Profilin and a three-helix minibinder: a walk through one design run

Target, Profilin from Neoheterodontei (the sequence may be one domain of it): MSWDDHVKSLMKGPGMQMAGIFGMDGNPWAKSAGFNPSVPEVARLVRLVQGGDPGGEGITLCGIKYMYRSPADDGLLTVLSLGGEEKYVCNVCQSTKGVVLGVSLASSAGASREYMDKYKNYLKGIGY
Starting binder, 63 residues: MPLTPADREEIREIAREIRRVMGEPDADEAEVESVAEVFIQLGPGRAALEDARRVLAMYRRAQ

The predicted pose of the binder on its target:
């Protein structure tokens, strides 16, 4: 499967609005249309999913402010949007060679986290 | 352990305080409930309350 095929599969997740797969440096390998987080935004999430301290610095994704929800555990971090009419969660999954981001409706937070965790484990199983 | 009504109210109050610490002291109840509901969904049970307490403590230290 191509990276674009993996993103299409991610977009089938519960409440999934945007998704992407990135290198550990934050550079995109593939992403859904319109999902354009900056390299620094993704690189910060990479550090956080690896166990980095959130500190006092804000978390943004595509310019939208998020709060840190839980410590990274087994390469999975969830952050929650704070602004706008619609509320999102972003699940950040560290695979062997990169990170997977899925932005879903906050109403689907539990189901989307399970979907992303399964996808992370799938990618690890095929060497990524 | 399931969340009690008191536990859920504490999570709601924690959500409100997190919003206040992050510079949103006048967040409306819908915004507070959105944060609280995410904690509850990602629990389970009392783990949701423990996680909410931990996150609030983290943000307070970051001030």
């Amino acid at each position: 499967m191509s990276w674009d095929d993996h993103v299409k599969s991610l977009m089938k997740g519960p409440g999934m609005q945007m998704a992407g797969i990135f290198g550990m440096d934050g550079n995109p390998w593939a992403k859904s249309a319109g999902f354009n987080p900056s390299v620094p935004e993704v690189a910060r999430l990479v550090r956080l999913v690896q166990g980095g301290d959130p500190g006092g610095e804000g978390i943004t994704l595509c310019g939208i402010k998020y709060m840190y929800r839980s410590p990274a555990d087994d390469g999975l971090l969830t952050v929650l949007s704070l602004g706008g009419e619609e509320k999102y969660v972003c699940n950040v999954c560290q695979s062997t060679k990169g990170v997977v981001l899925g932005v879903s409706l906050a109403s689907s937070a539990g189901a989307s986290r399970e979907y992303m965790d399964k996808y992370k484990n799938y990618l690890k199983g095929i060497g990524y | 352990m399931p969340l009690t009504p008191a536990d859920r109210e504490e999570i709601r109050e924690i959500a409100r305080e997190i919003r206040r610490v992050m510079g949103e002291p006048d967040a409306d109840e819908a915004e507070v409930e959105s944060v609280a509901e995410v904690f509850i969904q990602l629990g389970p049970g009392r783990a949701a309350l423990e996680d909410a307490r931990r996150v609030l403590a983290m943000y307070r230290r970051a001030q």

Profilin is best known as a small actin-binding protein. The site used here was a mostly apolar patch of strand residues (M67, T78, L80, V89) edged by charged ones (K65, K87, R69, R113), with loops around G55, Y68, L82 and S107 and a helix carrying A109 and G110. On the starting binder, I18, R19 and M22 of helix 1 lay over M67 and L82. V35, V38, F39, Q41 and L42 of helix 2 covered the centre. D51, V55, M58 and Y59 of helix 3 reached R69, Y68 and P54.

Every structure and every effect on binding described below was computed by a prediction model; none was measured in a laboratory. Each design was made from the parent, meaning the best design up to that point.

Design 1. V38G and A62L were made together. V38, on helix 2, sat against target L80, V89 and A109, while A62, near the end of helix 3, only brushed G55 and G56. In the prediction, the pair rendered the binder less sticky toward the target, so the parent stayed. Neither new side chain was placed reliably. Glycine has no side chain to fill the space valine had occupied, which may have contributed, but the two swaps were not separated.

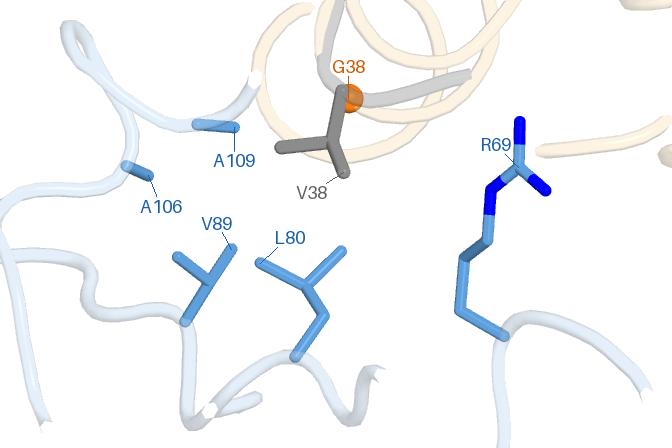
V38G laid onto the earlier design's pose, near target L80, V89 and A109, with the old side chain gray, the new one orange and the target's residues blue. Each close-up shows one of several predicted models, with close polar atoms joined by dashes; the description keeps to bonds found in a majority of the models.

Design 2. V55I lengthened a helix 3 side chain that rested on target R69. It was the V55I variant whose binding was assessed next, and that binding was predicted to be on par with the parent's, so the parent was kept. I55 still lay against R69 and also touched Y68. Both residues are greasy and similar in size, which probably explains the small effect.

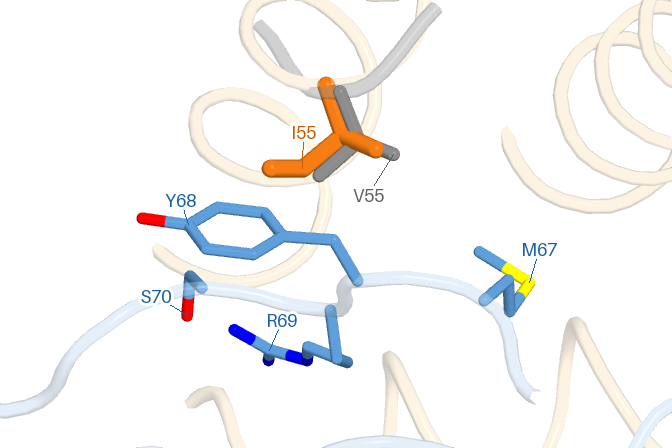
V55I on helix 3, beside target M67, Y68 and R69.

Design 3. R19Y changed a helix 1 residue whose side chain hydrogen-bonded to the backbone of target L82 and also lay against that leucine. Applied to this binder, the swap was predicted to be neutral for binding, and the parent was unchanged. Y19 kept the contact with L82 but not the hydrogen bond. Tyrosine's larger apolar surface may have made up for the lost polar contact.

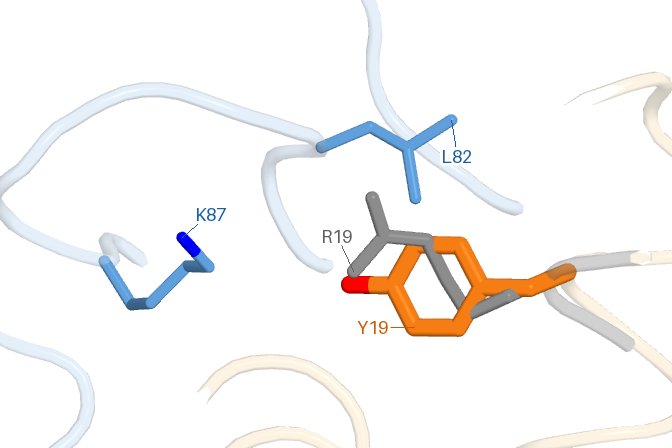
R19Y on helix 1, beside target L82 and K87.

Design 4. Y59W replaced one aromatic residue with a bulkier one on helix 3. Y59 had lain against target M67, and its side chain had hydrogen-bonded to the backbone of Y68. By the model's reckoning, the W59 variant was a weaker binder than the parent, which was retained. The position of W59 was not resolved with confidence. Tryptophan lacks tyrosine's hydroxyl and is larger, so both polarity and fit may have suffered.

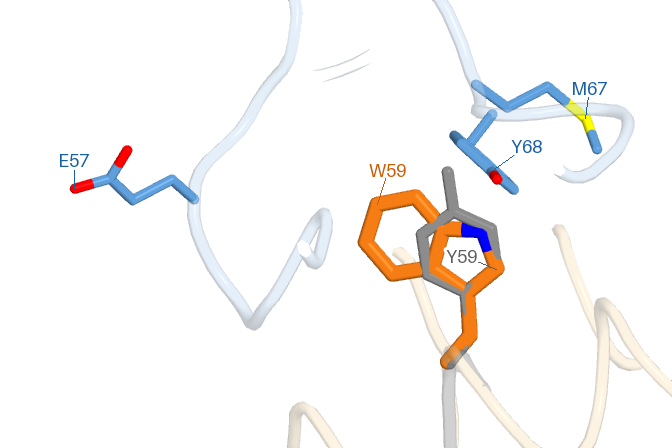
Y59W laid onto the earlier design's pose, near target E57, M67 and Y68.

Design 5. M58R put a long, charged side chain on helix 3 where methionine had rested on target P54 and Y68. The predicted binding outcome, with the parent as the point of comparison, was a gain, and M58R was carried forward. R58 lay against Y68 and its side chain hydrogen-bonded to that residue's backbone. Elsewhere, V38 gained contact with A106, while L42 lost a backbone hydrogen bond to R113. Arginine can pair a polar contact with broad packing on an aromatic ring, a likely advantage over methionine.

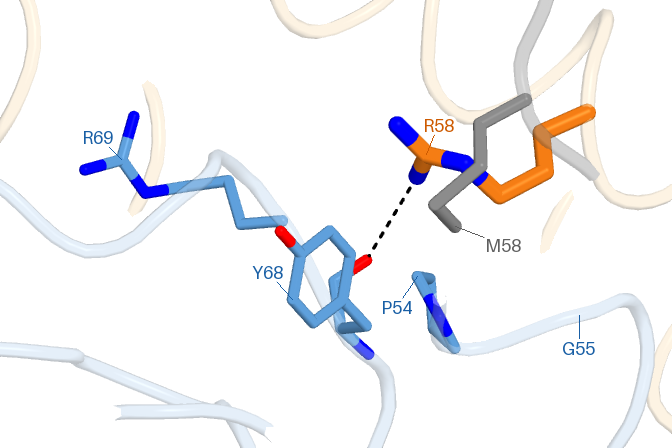
M58R on helix 3, beside target P54, Y68 and R69.

Design 6. D51I removed an acid at helix 3 that formed a salt bridge with target R69. The prediction rendered the binder much less sticky toward the target, and the parent stood. No dependable position emerged for I51. Isoleucine cannot pair with arginine's positive charge, which probably accounts for at least part of the large loss.

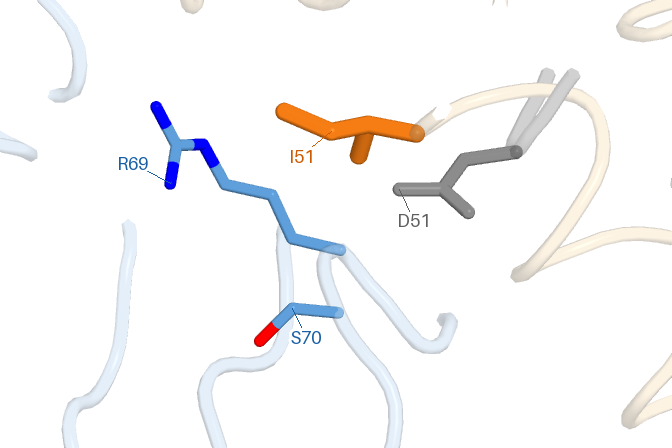
D51I on helix 3, beside target R69 and S70.

Design 7. V38I added one carbon to the helix 2 residue that, in this parent, touched target L80, V89, A106 and A109. It was the V38I variant whose binding was assessed here, and that binding was predicted to be weaker than the parent's, so the swap was dropped. The model was unsure where I38 sat. The pocket may be too snug for the extra bulk.

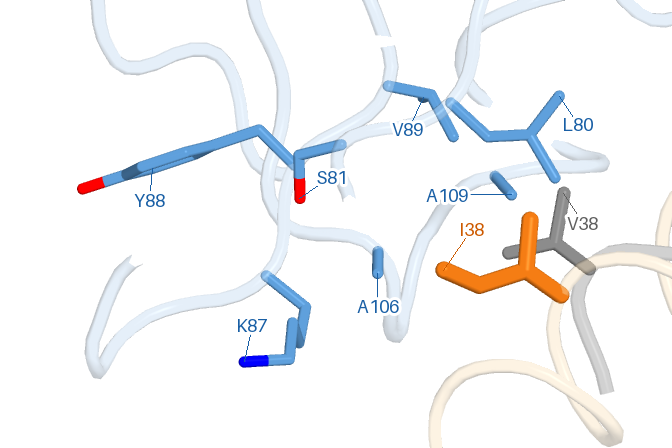
V38I on helix 2, among target L80, V89, A106 and A109.

Design 8. Q41E exchanged a neutral amide for an acid of nearly the same size. Q41, on helix 2, had made side-chain hydrogen bonds to the backbone of target S107, A109 and G110 and had lain against A109. Applied to this binder, the swap was predicted to be strongly detrimental to binding, and the parent remained. E41's placement was uncertain. With size almost unchanged, the new negative charge is the likeliest culprit.

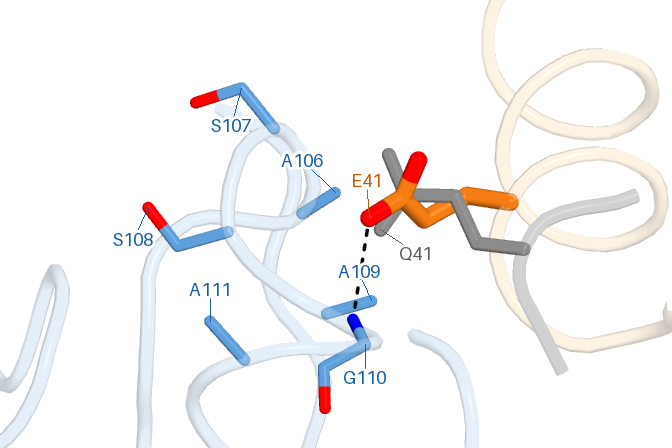
Q41E on helix 2, beside target S107, A109 and G110.

Design 9. E24L changed a loop residue just after helix 1 that formed a salt bridge with target K65. By the model's reckoning, the L24 variant was a weaker binder than the parent, which was kept. L24 settled against L82, but M22 lost both its backbone hydrogen bond to K65 and its contact with M67. Leucine cannot pair with lysine's charge, and its new apolar contact apparently did not compensate.

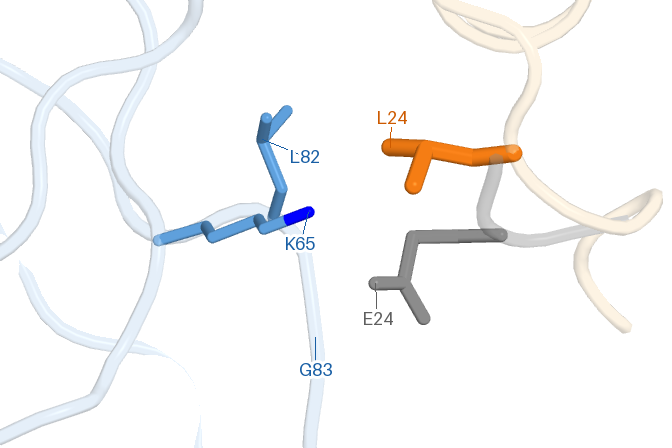
E24L in the loop after helix 1, beside target K65, L82 and G83.

Design 10. R58K kept a positive charge at the helix 3 position where arginine lay against target Y68 and hydrogen-bonded to its backbone. The predicted binding outcome, with the parent as the point of comparison, was a loss, so R58 stayed. K58 formed a salt bridge with target D53 and touched P54 and Y68. V35, V38 and Y59 each gained a contact, but R19 and M22 lost hydrogen bonds and E31 lost its contact with K87. Positive charge alone, it seems, could not replace arginine here.

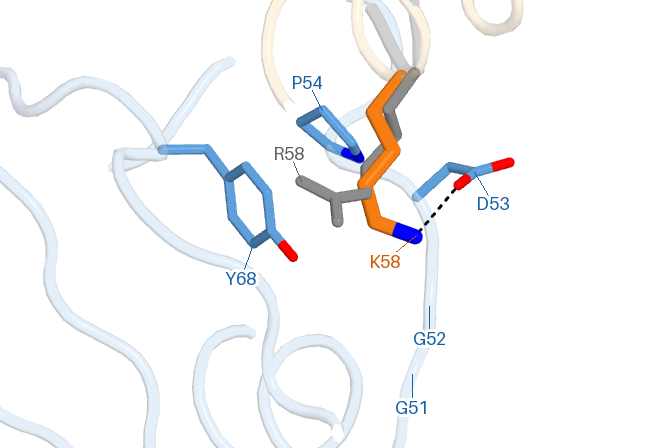
R58K, with the old binder laid onto the new pose, near target D53, P54 and Y68.

Design 11. R58F tested an aromatic side chain at the same position, where R58 still lay against target Y68 and hydrogen-bonded to its backbone. The prediction rendered the binder less sticky toward the target, and the parent was unchanged. F58 had no trustworthy placement. Phenylalanine cannot make a side-chain hydrogen bond, a plausible reason for the loss.

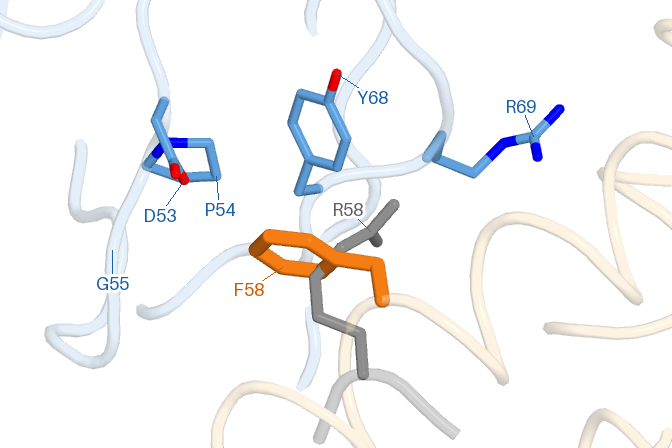
R58F on helix 3, beside target D53, P54 and Y68.

Design 12. V35I and Q41H were made together on helix 2. V35 had rested on target L80, and Q41 had hydrogen-bonded to the backbone of S107, A109 and G110 while touching A109. It was this double variant whose binding was assessed, and that binding was predicted to be far weaker than the parent's, so neither swap was kept. Both new side chains were left without a firm position. Histidine differs from glutamine in shape and may have disrupted those hydrogen bonds, but V35I could share the blame.

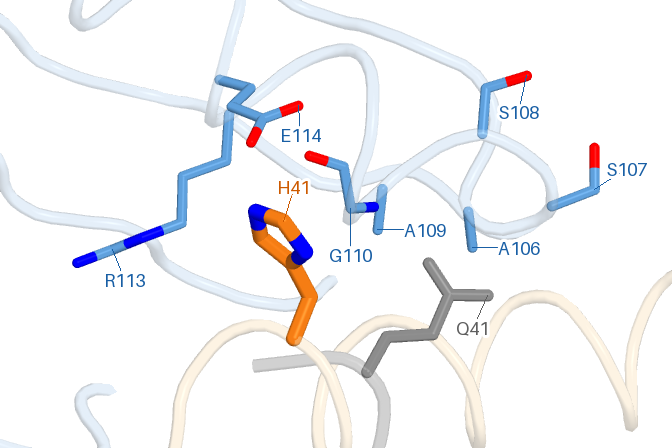
Q41H, from the design that also carried V35I, beside target S107, A109 and G110.

Design 13. E31R and F39L also fell together on helix 2. E31 had formed a salt bridge with target K87, and F39 had lain against M67 and R69. Applied to this binder, the pair was predicted to be detrimental to binding, and the parent was retained. Neither replacement could be located with assurance. E31R would set positive charge near a lysine, and F39L gives up an aromatic ring; the result cannot be divided between them.

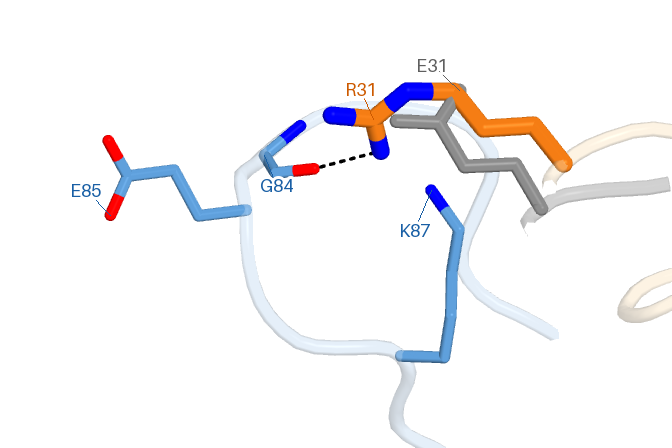
E31R, from the design that also carried F39L, beside target E85 and K87.

Design 14. G43D and D51T were made together. G43, in the loop after helix 2, had no lasting contact with the target, while D51 on helix 3 held the salt bridge with R69. By the model's reckoning, the double variant was a far stronger binder than the parent, and both swaps were carried forward. D43 now formed the salt bridge with R69, T51 lay against the same arginine, and L42 regained its backbone hydrogen bond to R113. The new arrangement probably kept the charge pairing while adding contact, though neither swap can be credited alone.

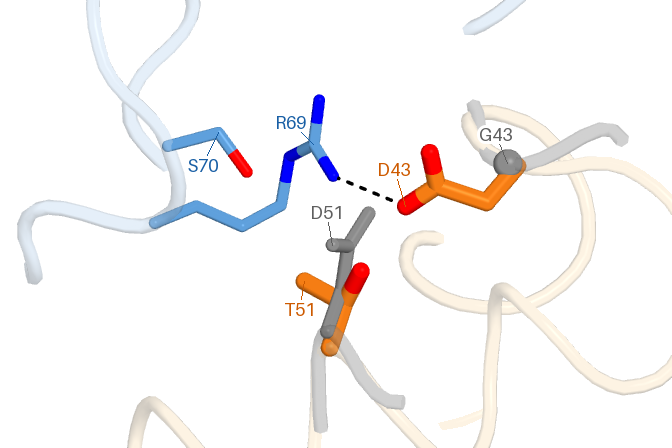
G43D and D51T, beside target R69 and S70.

Design 15. E24Y returned to the loop after helix 1, where E24 had formed a salt bridge with target K65 and touched L82. The predicted binding outcome, with the parent as the point of comparison, was a large gain, and E24Y joined the parent. Y24 covered K65, L82 and G83, and V55 reached M67, although I18 and M22 gave up contacts with M67 and M22 also left K65. Tyrosine's broad aromatic surface probably outweighed the lost salt bridge.

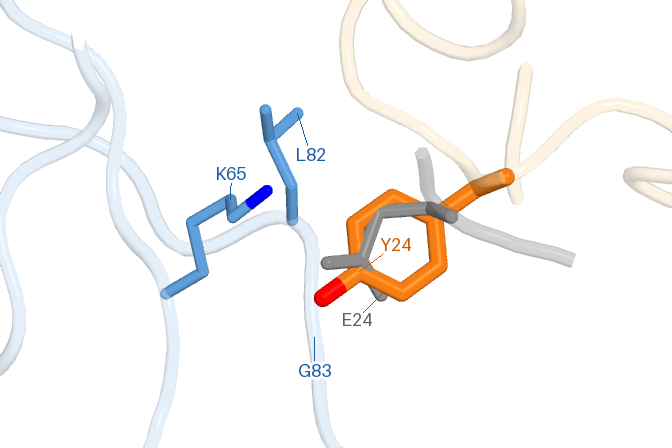
E24Y in the loop after helix 1, beside target K65, L82 and G83.

Design 16. Y24E and R58Q were made together. Y24 had covered target K65, L82 and G83, and R58 had lain against Y68. The prediction rendered the binder much less sticky toward the target, so the parent stayed. E24 went back to a salt bridge with K65, while Q58 made only slight contact with P54 and Y68. I18 and M22 regained M67, but S34, V38 and V55 each lost a contact. Less side-chain surface at both positions is a likely cause, with the shares unknown.

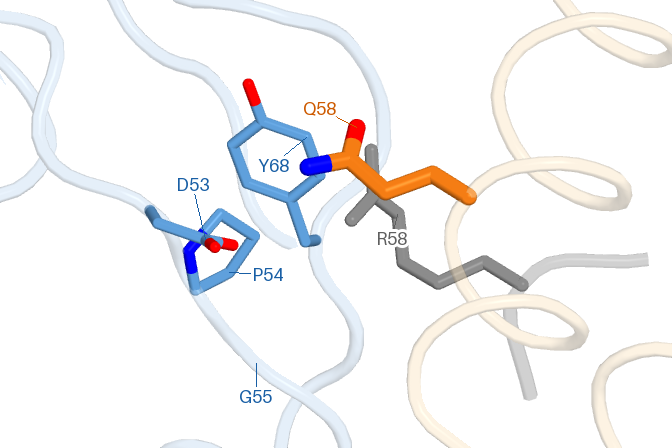
R58Q, from the design that also carried Y24E, beside target P54, G55 and Y68.

Design 17. Y59R replaced the helix 3 tyrosine that lay against target G56 and M67 and whose side chain hydrogen-bonded to the backbone of Y68. It was the Y59R variant whose binding was assessed here, and that binding was predicted to be weaker than the parent's, which was kept. R59 held no stable contact with the target; M22 gained M67, but A62 lost G56. Arginine's charge probably suits the spot beside apolar M67 less well than an aromatic ring.

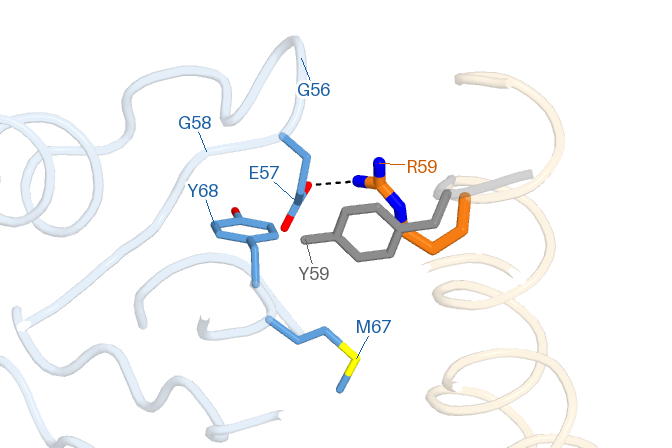
Y59R on helix 3, beside target G56, M67 and Y68.

Design 18. D43W removed the loop acid that formed a salt bridge with target R69. Applied to this binder, the swap was predicted to be strongly detrimental to binding, and the parent stood. W43 could not be positioned with confidence. Tryptophan carries no charge to pair with R69, the simplest explanation for the loss.

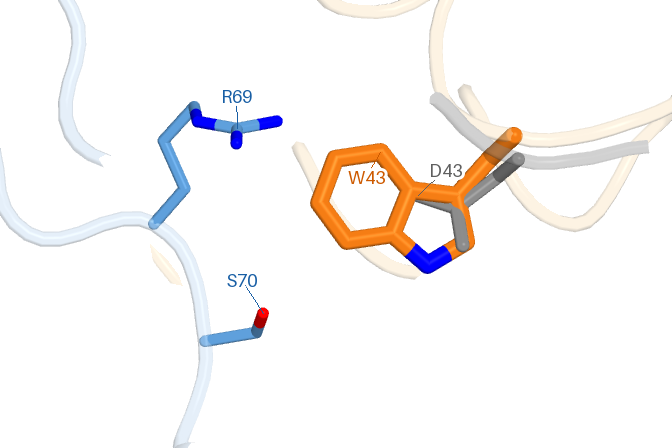
D43W in the loop after helix 2, beside target R69 and S70.

The best design overall was therefore the parent left by design 15, carrying M58R, G43D, D51T and E24Y. It was predicted to bind far more strongly than the starting binder, with a confidently modelled interface.

Final binder: MPLTPADREEIREIAREIRRVMGYPDADEAEVESVAEVFIQLDPGRAALETARRVLARYRRAQ

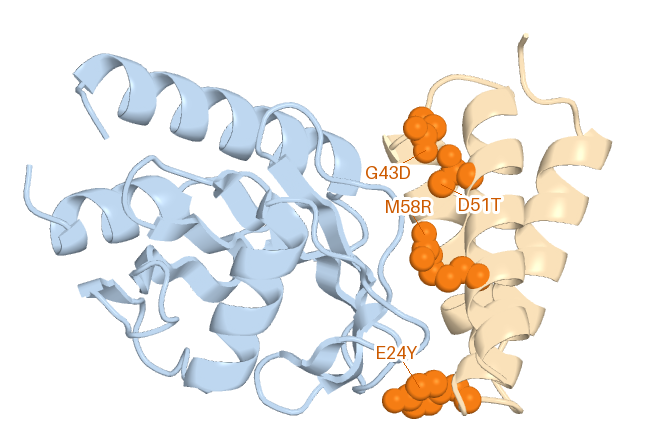
The whole final complex, with the target pale blue, the binder pale orange and the side chains that differ from the start as orange spheres.

What this target wants from a binder, as far as the predictions go, starts with helix 2. They favor valine at 38, against L80, V89, A106 and A109: isoleucine was worse, and glycine was worse in a paired design. They favor glutamine at 41, whose neutral side chain hydrogen-bonds to the backbone of S107, A109 and G110. Glutamate there was far worse, as was histidine alongside V35I. E31 near K87 and F39 over M67 and R69 look worth keeping, though they were tested only together.

Around R69, the predictions favor a nearby acid. D43 with T51 did far better than G43 with D51, and losing the acid from either parent was costly. On helix 3, they favor arginine at 58 against Y68 over methionine, lysine or phenylalanine, and tyrosine at 59 over tryptophan or arginine. In the loop after helix 1, they favor tyrosine at 24, across K65, L82 and G83, over glutamate or leucine. Positions 19 and 55 look more tolerant, since R19Y and V55I changed little. The things to avoid are extra bulk at 38, a negative charge at 41, and an uncharged replacement for the acid facing R69.